# Side-chain changes in a minibinder against chloramphenicol phosphotransferase

The site on bacterial chloramphenicol phosphotransferase posed a mixed chemical problem. Aromatic and aliphatic side chains lay beside acids, arginines and loops rich in glycine and proline. A binder had to cover this nonpolar surface while leaving the nearby charges and backbone groups with partners or access to water.

Target sequence: MRTPSSGRVILLNGASSSGKSTLARRLQDTLDIPFLLLSGDLLIEARSLPGRRDTEGPHPWVGQMRPRFFDGFHRCIPAMAAAGNDLIVEHVVEFAGWRAQLDELLSGFDVFWVAVHCDLAEIDRREAARGDRTPGEGEHGPYDLHVDTTAGVTDDLVRTVVDSWKDARR

Starting binder, 65 residues: RRRRENLSEREQGDVLYELFREKYPDGGGDVTEDEFVEAFKNARKEVGVDFSDYFLRFHYHLLVR

Modelled complex:
């Protein structure tokens, strides 16, 4: 059997203010093999999106840009993993369709889904998630692990994620 | 679901763009990201579209920056 060339994916899903980025960097520093960080936010921060134009204003295609951006971002994940990169991916999965697409795109890969919860972000999203959701179901699950960063991204929390990921691989 | 309007992500973006043009006919060059989010977070109740914080912050980069 040839050694698989595909990288493994740790996918951190949670709200923008959930401490995901801190957790991602701590994981990258703590894991004993190199992992690349990937997120839509990193691309946005690197100015991947066109801005408004000084005299002409925003591009008239703005309404279609987000769906295309995230469709492309989702497709980048398996492309990078197929090249042999181990990945930590940060995301805010807001639609069931996004989860379904990721499940399809990543069906041939080792993906460890982590739900990142935090009460520090008191901006209430209850209207968006109120629906007739089943009690106990996490948003856009299932997940391999749930963590809570309300008390911060502690050494114990980081260790829990690392150990859980290693255990799932056995 | 319970929403009166089941808009695609593309359609939600189109609605937000029209609301933006109405609220900021001069282009909104001085609007901060947080001000943008607060302005359109409330408007979603008026138009029946549920704009998430993440959705709004993404569009801030396209519309204001």
């Amino acid at each position: 059997m040839r050694t698989p060339s595909s990288g493994r994916v740790i996918l951190l899903n949670g709200a923008s203010s959930s401490g995901k980025s801190t957790l991602a960097r701590r994981l990258q520093d703590t894991l004993d093999i190199p992992f690349l960080l990937l997120s839509g936010d990193l691309l946005i921060e690197a100015r991947s999106l066109p801005g408004r134009r000084d005299t002409e204003g925003p591009h008239p295609w703005v309404g279609q840009m987000r769906p295309r951006f995230f469709d492309g971002f989702h497709r980048c994940i398996p492309a990078m993993a197929a090249a042999g990169n181990d990945l930590i991916v940060e995301h805010v999965v807001e639609f069931a369709g996004w989860r379904a697409q990721l499940d399809e795109l990543l069906s041939g890969f080792d993906v460890f889904w982590v739900a990142v919860h935090c009460d520090l972000a008191e901006i209430d999203r209850r209207e968006a998630a109120r629906g007739d959701r089943t009690p106990g179901e996490g948003e856009h699950g299932p997940y391999d692990l749930h963590v809570d960063t309300t008390a911060g991204v502690t050494d114990d929390l980081v260790r829990t994620v690392v150990d859980s990921w290693k255990d799932a691989r056995r | 679901r319970r929403r009166r309007e089941n808009l695609s992500e593309r359609e939600q973006g189109d609605v937000l763009y029209e609301l933006f043009r109405e609220k900021y006919p001069d282009g909104g060059g001085d609007v901060t990201e947080d001000e943008f989010v607060e302005a359109f977070k409330n408007a979603r109740k008026e138009v029946g579209v549920d704009f998430s914080d993440y959705f709004l912050r993404f569009h801030y980069h396209l519309l204001v920056r």

Every structure and outcome described here was computed, and none was measured.

Two of the binder's three helices faced the target in the starting model. Helix 1 ran past target Pro58, Gly63, Arg66 and Pro67, while helix 3 covered a nonpolar patch that included target Ile44, Leu49, Phe69 and Phe70. Each candidate was made from and compared with the parent sequence, meaning the best design up to that point. All changes were in the binder.

## The surface around target Arg66

Arg1Lys with Phe58Tyr gave a predicted loss, and the parent sequence was kept. Binder Arg1 had made no consistent contact, whereas binder Phe58 had rested against target Ile44, Leu49, Arg66, Phe69 and Phe70. The candidate could not be placed reliably on the target. A hydroxyl is plausibly costly to bury in such nonpolar surroundings, although Phe58Tyr was not tested alone.

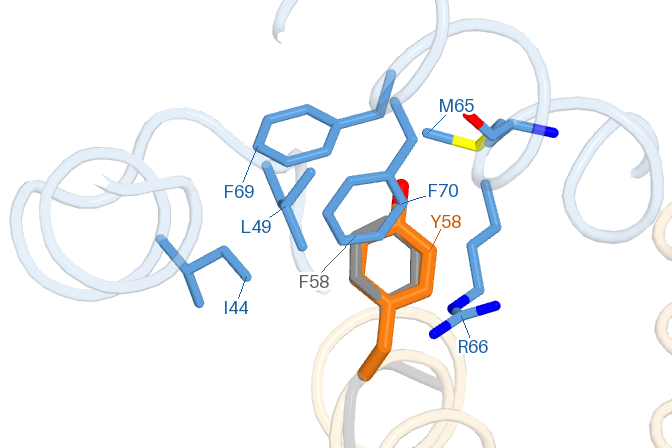
Phe58Tyr laid onto the parent's pose, with the old side chain gray, the new one orange, and target Ile44, Leu49, Met65, Arg66, Phe69 and Phe70 blue. Throughout, dashed lines are the polar contacts of just the one model drawn; the description keeps to bonds found in a majority of the models.

Arg4Met with Glu9Asp produced a predicted gain and became the parent sequence. Binder position 4 had no lasting contact in either form. Binder Asp9, like the glutamate before it, formed a salt bridge with target Arg66 and lay against target Pro67 and Phe95. The shorter acid may hold that bridge with less loss of flexibility, but the unchanged contacts did not explain the gain.

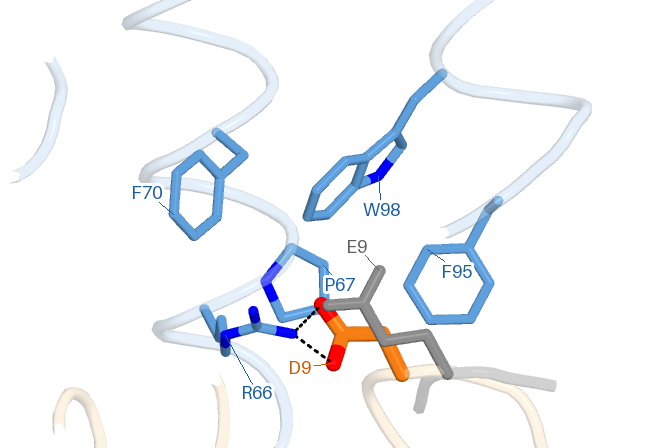
Glu9Asp beside target Arg66, Pro67, Phe95 and Trp98.

For Asp50Asn with Phe55Met, the result was a large predicted loss, and neither change was kept. Binder Asp50 had only grazed target Asp132, while binder Phe55 had leaned on target Arg66. No dependable bound structure emerged. Methionine lacks a flat ring to set against arginine, which may have mattered, though the removal of a negative charge could also have contributed.

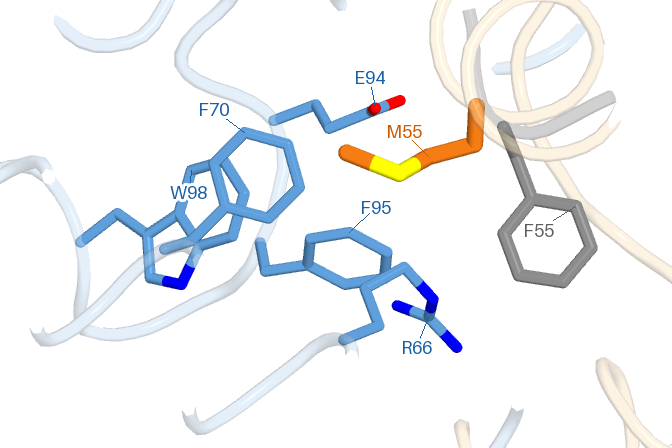
Phe55Met near target Arg66, Phe70, Glu94 and Phe95.

Asp9Arg and Lys45Gly together brought a large predicted loss and were discarded. The candidate's placement was uncertain, but it had put a positive charge at the position that paired with target Arg66, making repulsion a likely cause. Binder Lys45 had no regular target partner, although glycine there could have destabilized helix 2.

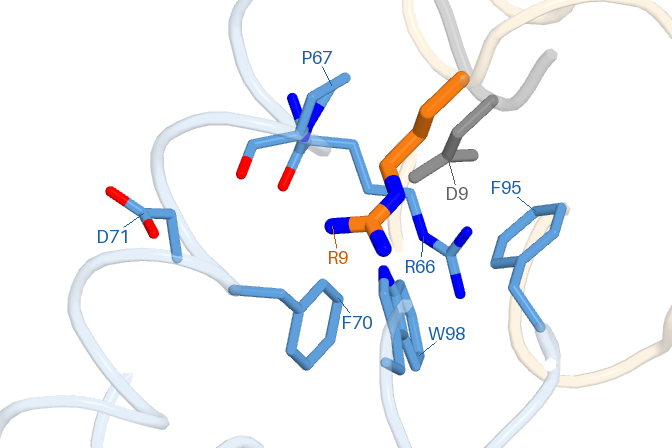
Asp9Arg laid onto the parent's pose, near target Arg66, Pro67, Asp71 and Phe95.

## The two ends of binder helix 3

A candidate combining Arg21Lys, Arg44Lys, Ser52Thr and Leu63Gln showed a large predicted loss and was dropped. In the parent sequence, binder Ser52 had hydrogen-bonded to target Glu94, and binder Leu63 had met target Val62. Binder Arg21 had brushed target Gly57 and Pro58, and binder Arg44 had touched target Gly131. Branching at position 52 or polarity at position 63 may have disturbed helix 3, but four changes and no trustworthy model of the complex left the cause open.

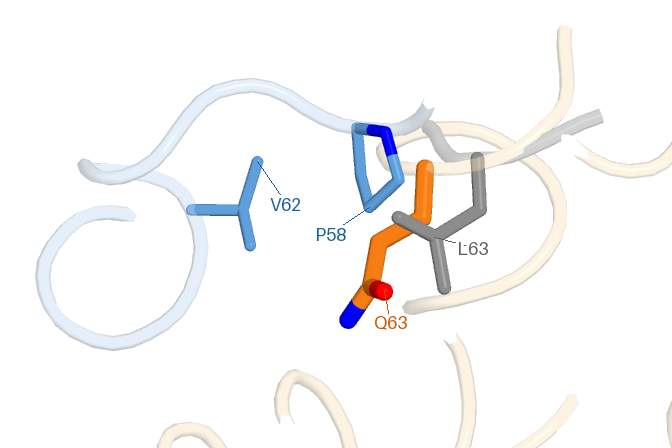
Leu63Gln with target Pro58 and Val62.

Ser52Ala with Leu62Met also led to a large predicted loss, leaving the parent sequence in place. Alanine removed the hydroxyl that had bonded to target Glu94. Methionine put a more flexible chain where binder Leu62 had fitted against target Pro50, Val62 and Met65. The new contacts could not be assigned with confidence. Both candidates that replaced binder Ser52 fared poorly, suggesting a role for serine without isolating it.

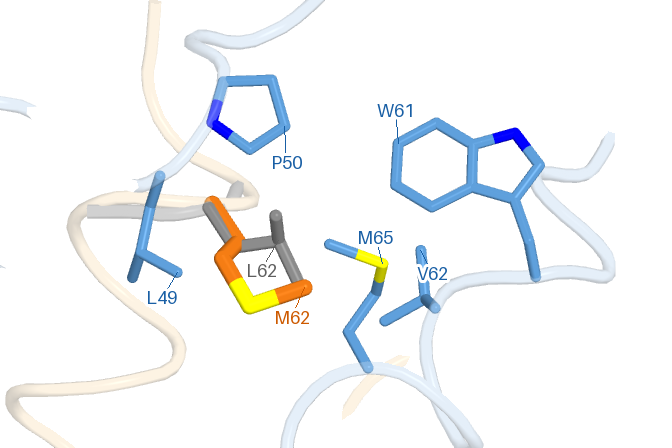
Leu62Met laid onto the parent's pose, among target Leu49, Pro50, Val62 and Met65.

## Target Gly63 and the neighbouring nonpolar patch

Arg10Glu with Asp14Asn yielded a predicted gain, and both changes were carried forward. Binder Glu10 kept the arginine's contacts with target Gly63 and Gln64. Binder Asp14 had hardly reached target Gly63, but Asn14 made a hydrogen bond to its backbone. That bond may have helped, as may the removal of a positive charge near an arginine-bearing target surface.

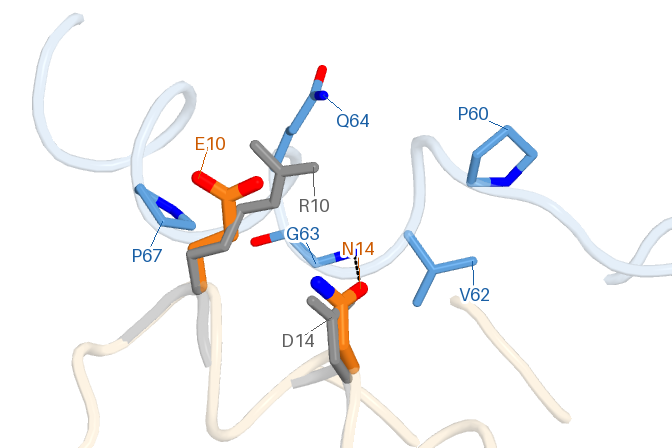
Arg10Glu and Asp14Asn alongside target Val62, Gly63, Gln64 and Pro67.

Asp9Glu and Asn14Asp, which restored two starting residues, caused a large predicted loss and were not retained. Binder Glu9 kept the salt bridge to target Arg66 but lost touch with target Phe95. Binder Asp14 was still modelled with a hydrogen bond to the backbone of target Gly63, so the presence of that bond could not explain the difference. A longer acid at position 9 or a charge beside the target backbone may have been less suitable.

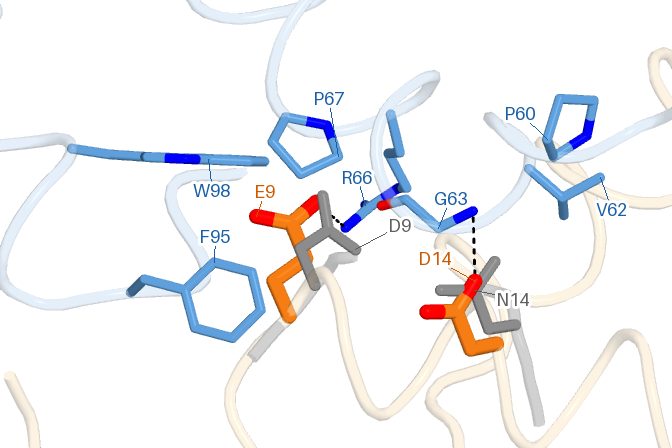
Asp9Glu and Asn14Asp with target Gly63, Arg66, Pro67 and Phe95.

Pairing Glu10Val with Phe58Leu resulted in a large predicted loss, so the parent sequence stood. Binder Glu10 had lain against target Gly63 and Gln64, and binder Phe58 had spanned target Ile44, Leu49, Met65, Arg66, Phe69 and Phe70. The candidate had no well-defined binding position. Leucine may have underfilled the nonpolar patch, while valine, a poorer helix former than glutamate, may have weakened helix 1.

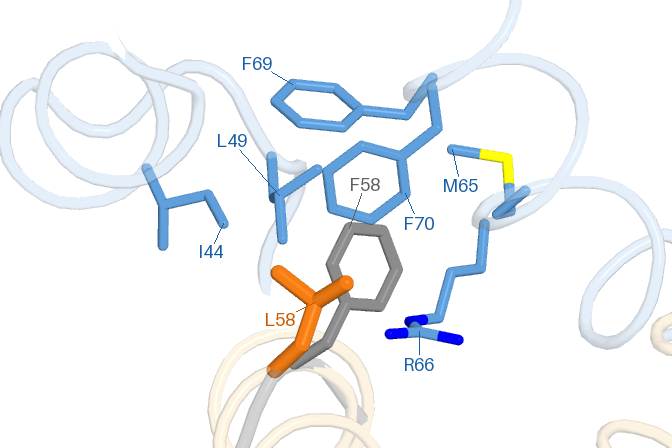
Phe58Leu laid onto the parent's pose, surrounded by target Ile44, Leu49, Met65, Phe69 and Phe70.

## The target loop from Arg47 to Pro60

Tyr17Leu, Asp26Lys, Asp50Glu and Phe55Tyr jointly gave a large predicted loss and were set aside. Binder Tyr17 had covered target Pro58, His59 and Val62 and bonded to the His59 backbone, whereas Leu17 reached only Pro58. Binder position 26 lost a faint contact with target Arg52, position 50 stayed unengaged, and Tyr55 still met target Arg66.

Elsewhere, binder Asn14 lost its bond to target Gly63 and binder Phe58 lost target Met65, although binder Leu63 picked up target Pro58. Poorer coverage of the loop by leucine was a plausible contributor to the result.

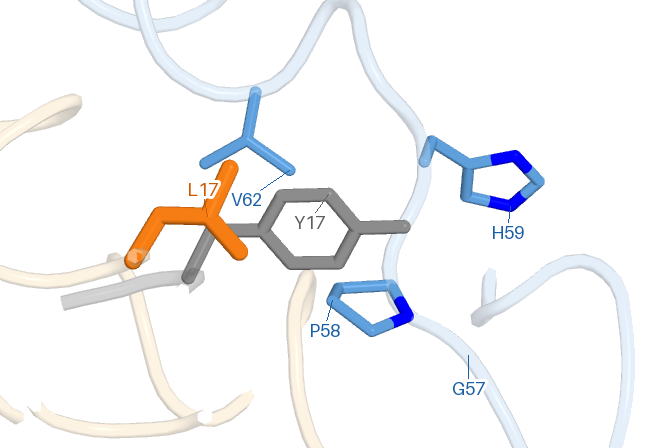
Tyr17Leu beside target Gly57, Pro58, His59 and Val62.

With Asn14Phe and Arg65Asp, the predicted loss was again large, and the parent sequence remained. Binder Phe14 could not supply the side-chain hydrogen bond and only skimmed target Val62 and Gly63. The bond from binder Tyr17 moved from the backbone of target His59 to that of Gly57, and binder Arg21 left target Pro58. Binder Asp65 removed a like-charge approach to target Arg47 but made only marginal contact with target Gly51 and Arg52. Disruption along helix 1 may have outweighed any electrostatic relief.

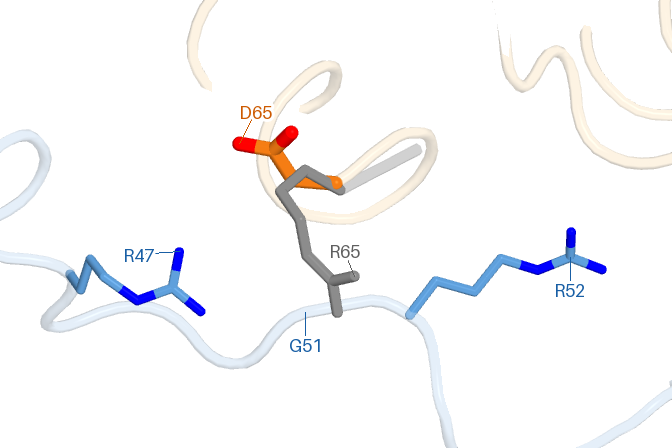
Arg65Asp near target Arg47, Gly51 and Arg52.

The combination of Arg21Tyr, Phe55Ser, Val64Leu and Arg65Glu registered a large predicted loss and was rejected. Binder Tyr21 preserved the contact with target Pro58, and position 64 remained at the fringe of target Arg52. Binder Ser55 gave up most of the ring's contact with target Arg66, a likely cost, although the backbone of binder Gly27 gained a bond to target Arg52. Binder Glu65, like Asp65, merely grazed target Gly51 and Arg52. Neither acid had turned the apparent repulsion from target Arg47 into a salt bridge.

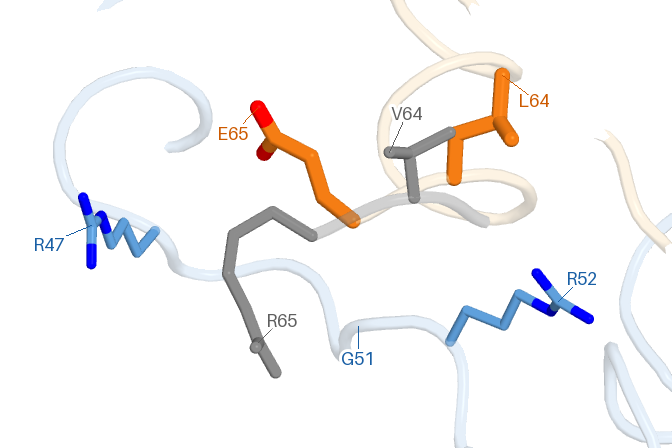
Arg65Glu and Val64Leu with target Arg47, Gly51 and Arg52.

## Contacts with target Arg52, Val62 and Arg66

Gln12Leu, Val15Ile, Gly29Lys and His59Tyr delivered a predicted gain, and all four entered the parent sequence. Binder Tyr59 kept the histidine's contact with target Arg66 and added target Val62. Binder Lys29 lay along target Arg52 despite their like charges, where glycine had scarcely reached it. Binder position 12 still only brushed target Phe95, and position 15 had no persistent contact. The added packing at positions 29 and 59 offered a reasonable explanation, though no change was isolated.

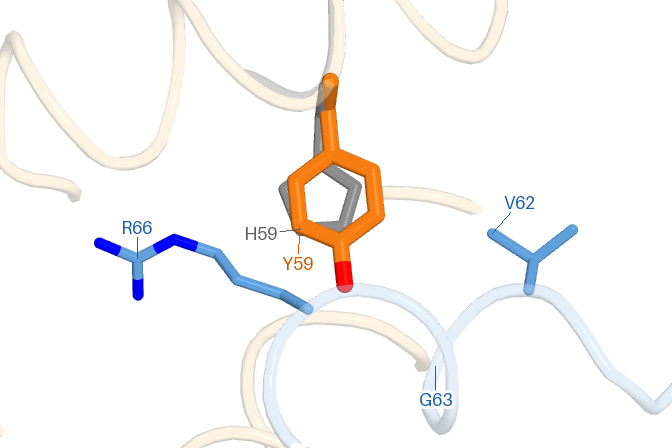
His59Tyr next to target Val62, Gly63 and Arg66.

Asp9Glu with Lys29Gly returned a large predicted loss and was not carried forward. Binder Glu9 stayed against target Pro67 and Phe95 but exchanged the salt bridge with target Arg66 for a hydrogen bond to target Trp98. Binder Gly29 lost the contact with target Arg52. New hydrogen bonds from binder Glu10 to target Gln64 and from binder Tyr17 to target His59 apparently did not compensate. The result again fitted a preference for aspartate at position 9.

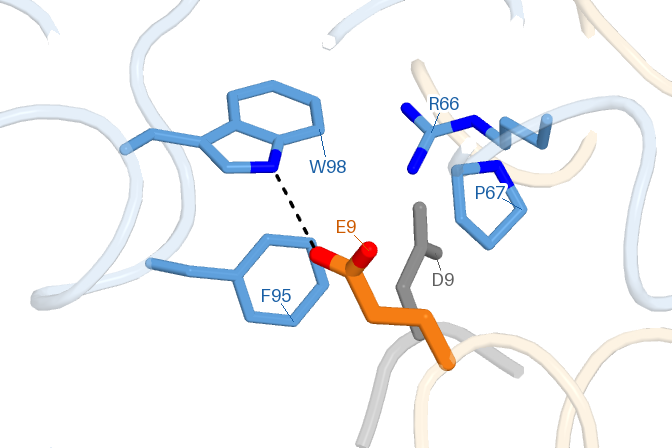
Asp9Glu among target Arg66, Pro67, Phe95 and Trp98.

## Binder positions outside the contact surface

Phe40Met, Asn42Glu, Arg44Gln and Tyr60Trp together made a predicted gain and were adopted into the parent sequence. None of these binder positions, three in helix 2 and one in helix 3, held a stable target contact in the parent or the candidate. The contacts therefore did not explain the result, though an effect on the binder's fold or net charge was possible.

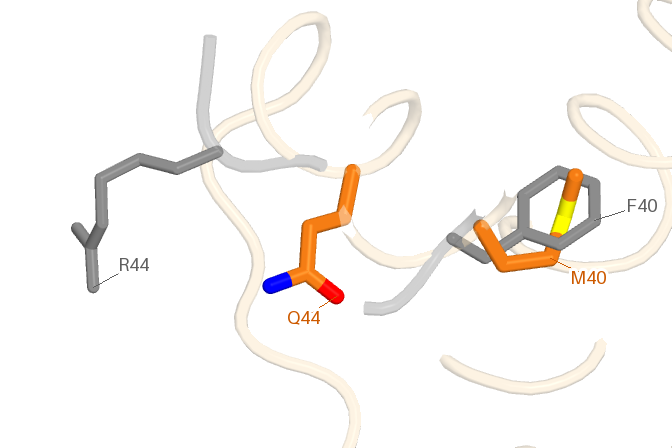
Arg44Gln and Phe40Met, with the old binder laid onto the new pose and no target residue close enough to draw.

Glu22Lys with Glu38Ala left the prediction essentially unchanged, and the parent sequence was kept. Neither binder position engaged the target before or after, consistent with some tolerance of charge changes at these sites.

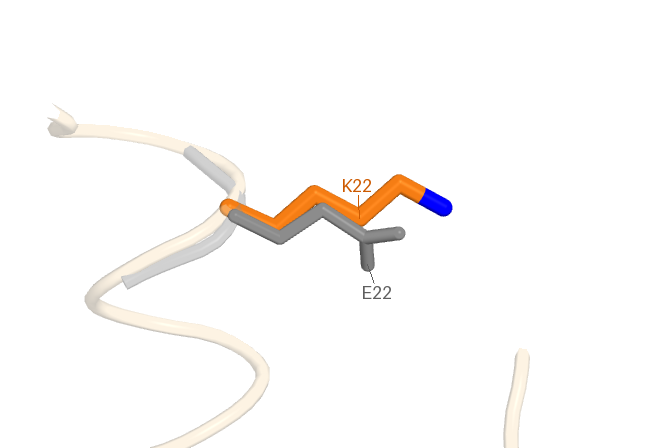
Glu22Lys, with no target residue near enough to be shown.

## The interface as a whole

The best design overall was the candidate that introduced Phe40Met, Asn42Glu, Arg44Gln and Tyr60Trp. It also carried Arg4Met, Glu9Asp, Arg10Glu, Gln12Leu, Asp14Asn, Val15Ile, Gly29Lys and His59Tyr. It showed a large predicted gain over the start, and its interface was modelled with confidence.

Final binder sequence: RRRMENLSDEELGNILYELFREKYPDGGKDVTEDEFVEAMKEAQKEVGVDFSDYFLRFYWHLLVR

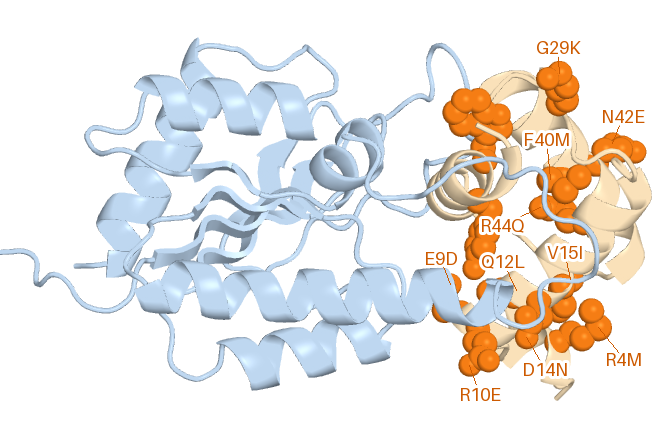
The whole final complex, with the target pale blue, the binder pale orange and side chains that differ from the start as orange spheres.

On binder helix 3, the predictions favored large nonpolar side chains. Binder Phe58 occupied the central patch, with Leu62 against target Leu49, Pro50 and Met65, and Leu63 against target Val62. The rings of binder Phe55 and Tyr59 met target Arg66. Hydroxyl groups served the neighbouring acids, with binder Tyr54 bonding to target Asp41 and binder Ser52, just before the helix, to target Glu94.

On binder helix 1, the favored designs had a short acid at position 9 for target Arg66, glutamate at 10 beside target Gln64, a neutral amide at 14 for the backbone of target Gly63, and tyrosine at 17 for the target loop around His59. They also placed binder Lys29 along target Arg52.

The predictions disfavored candidates that lengthened or reversed the charge of binder Asp9, removed the ring at position 17 or 55, or replaced Asn14, Ser52 or Phe58. Candidates with an acid at binder position 65 also fared poorly, so proximity of like charges was not by itself a good reason to reverse one. Because every candidate carried several changes, each preference for a single position remained an inference.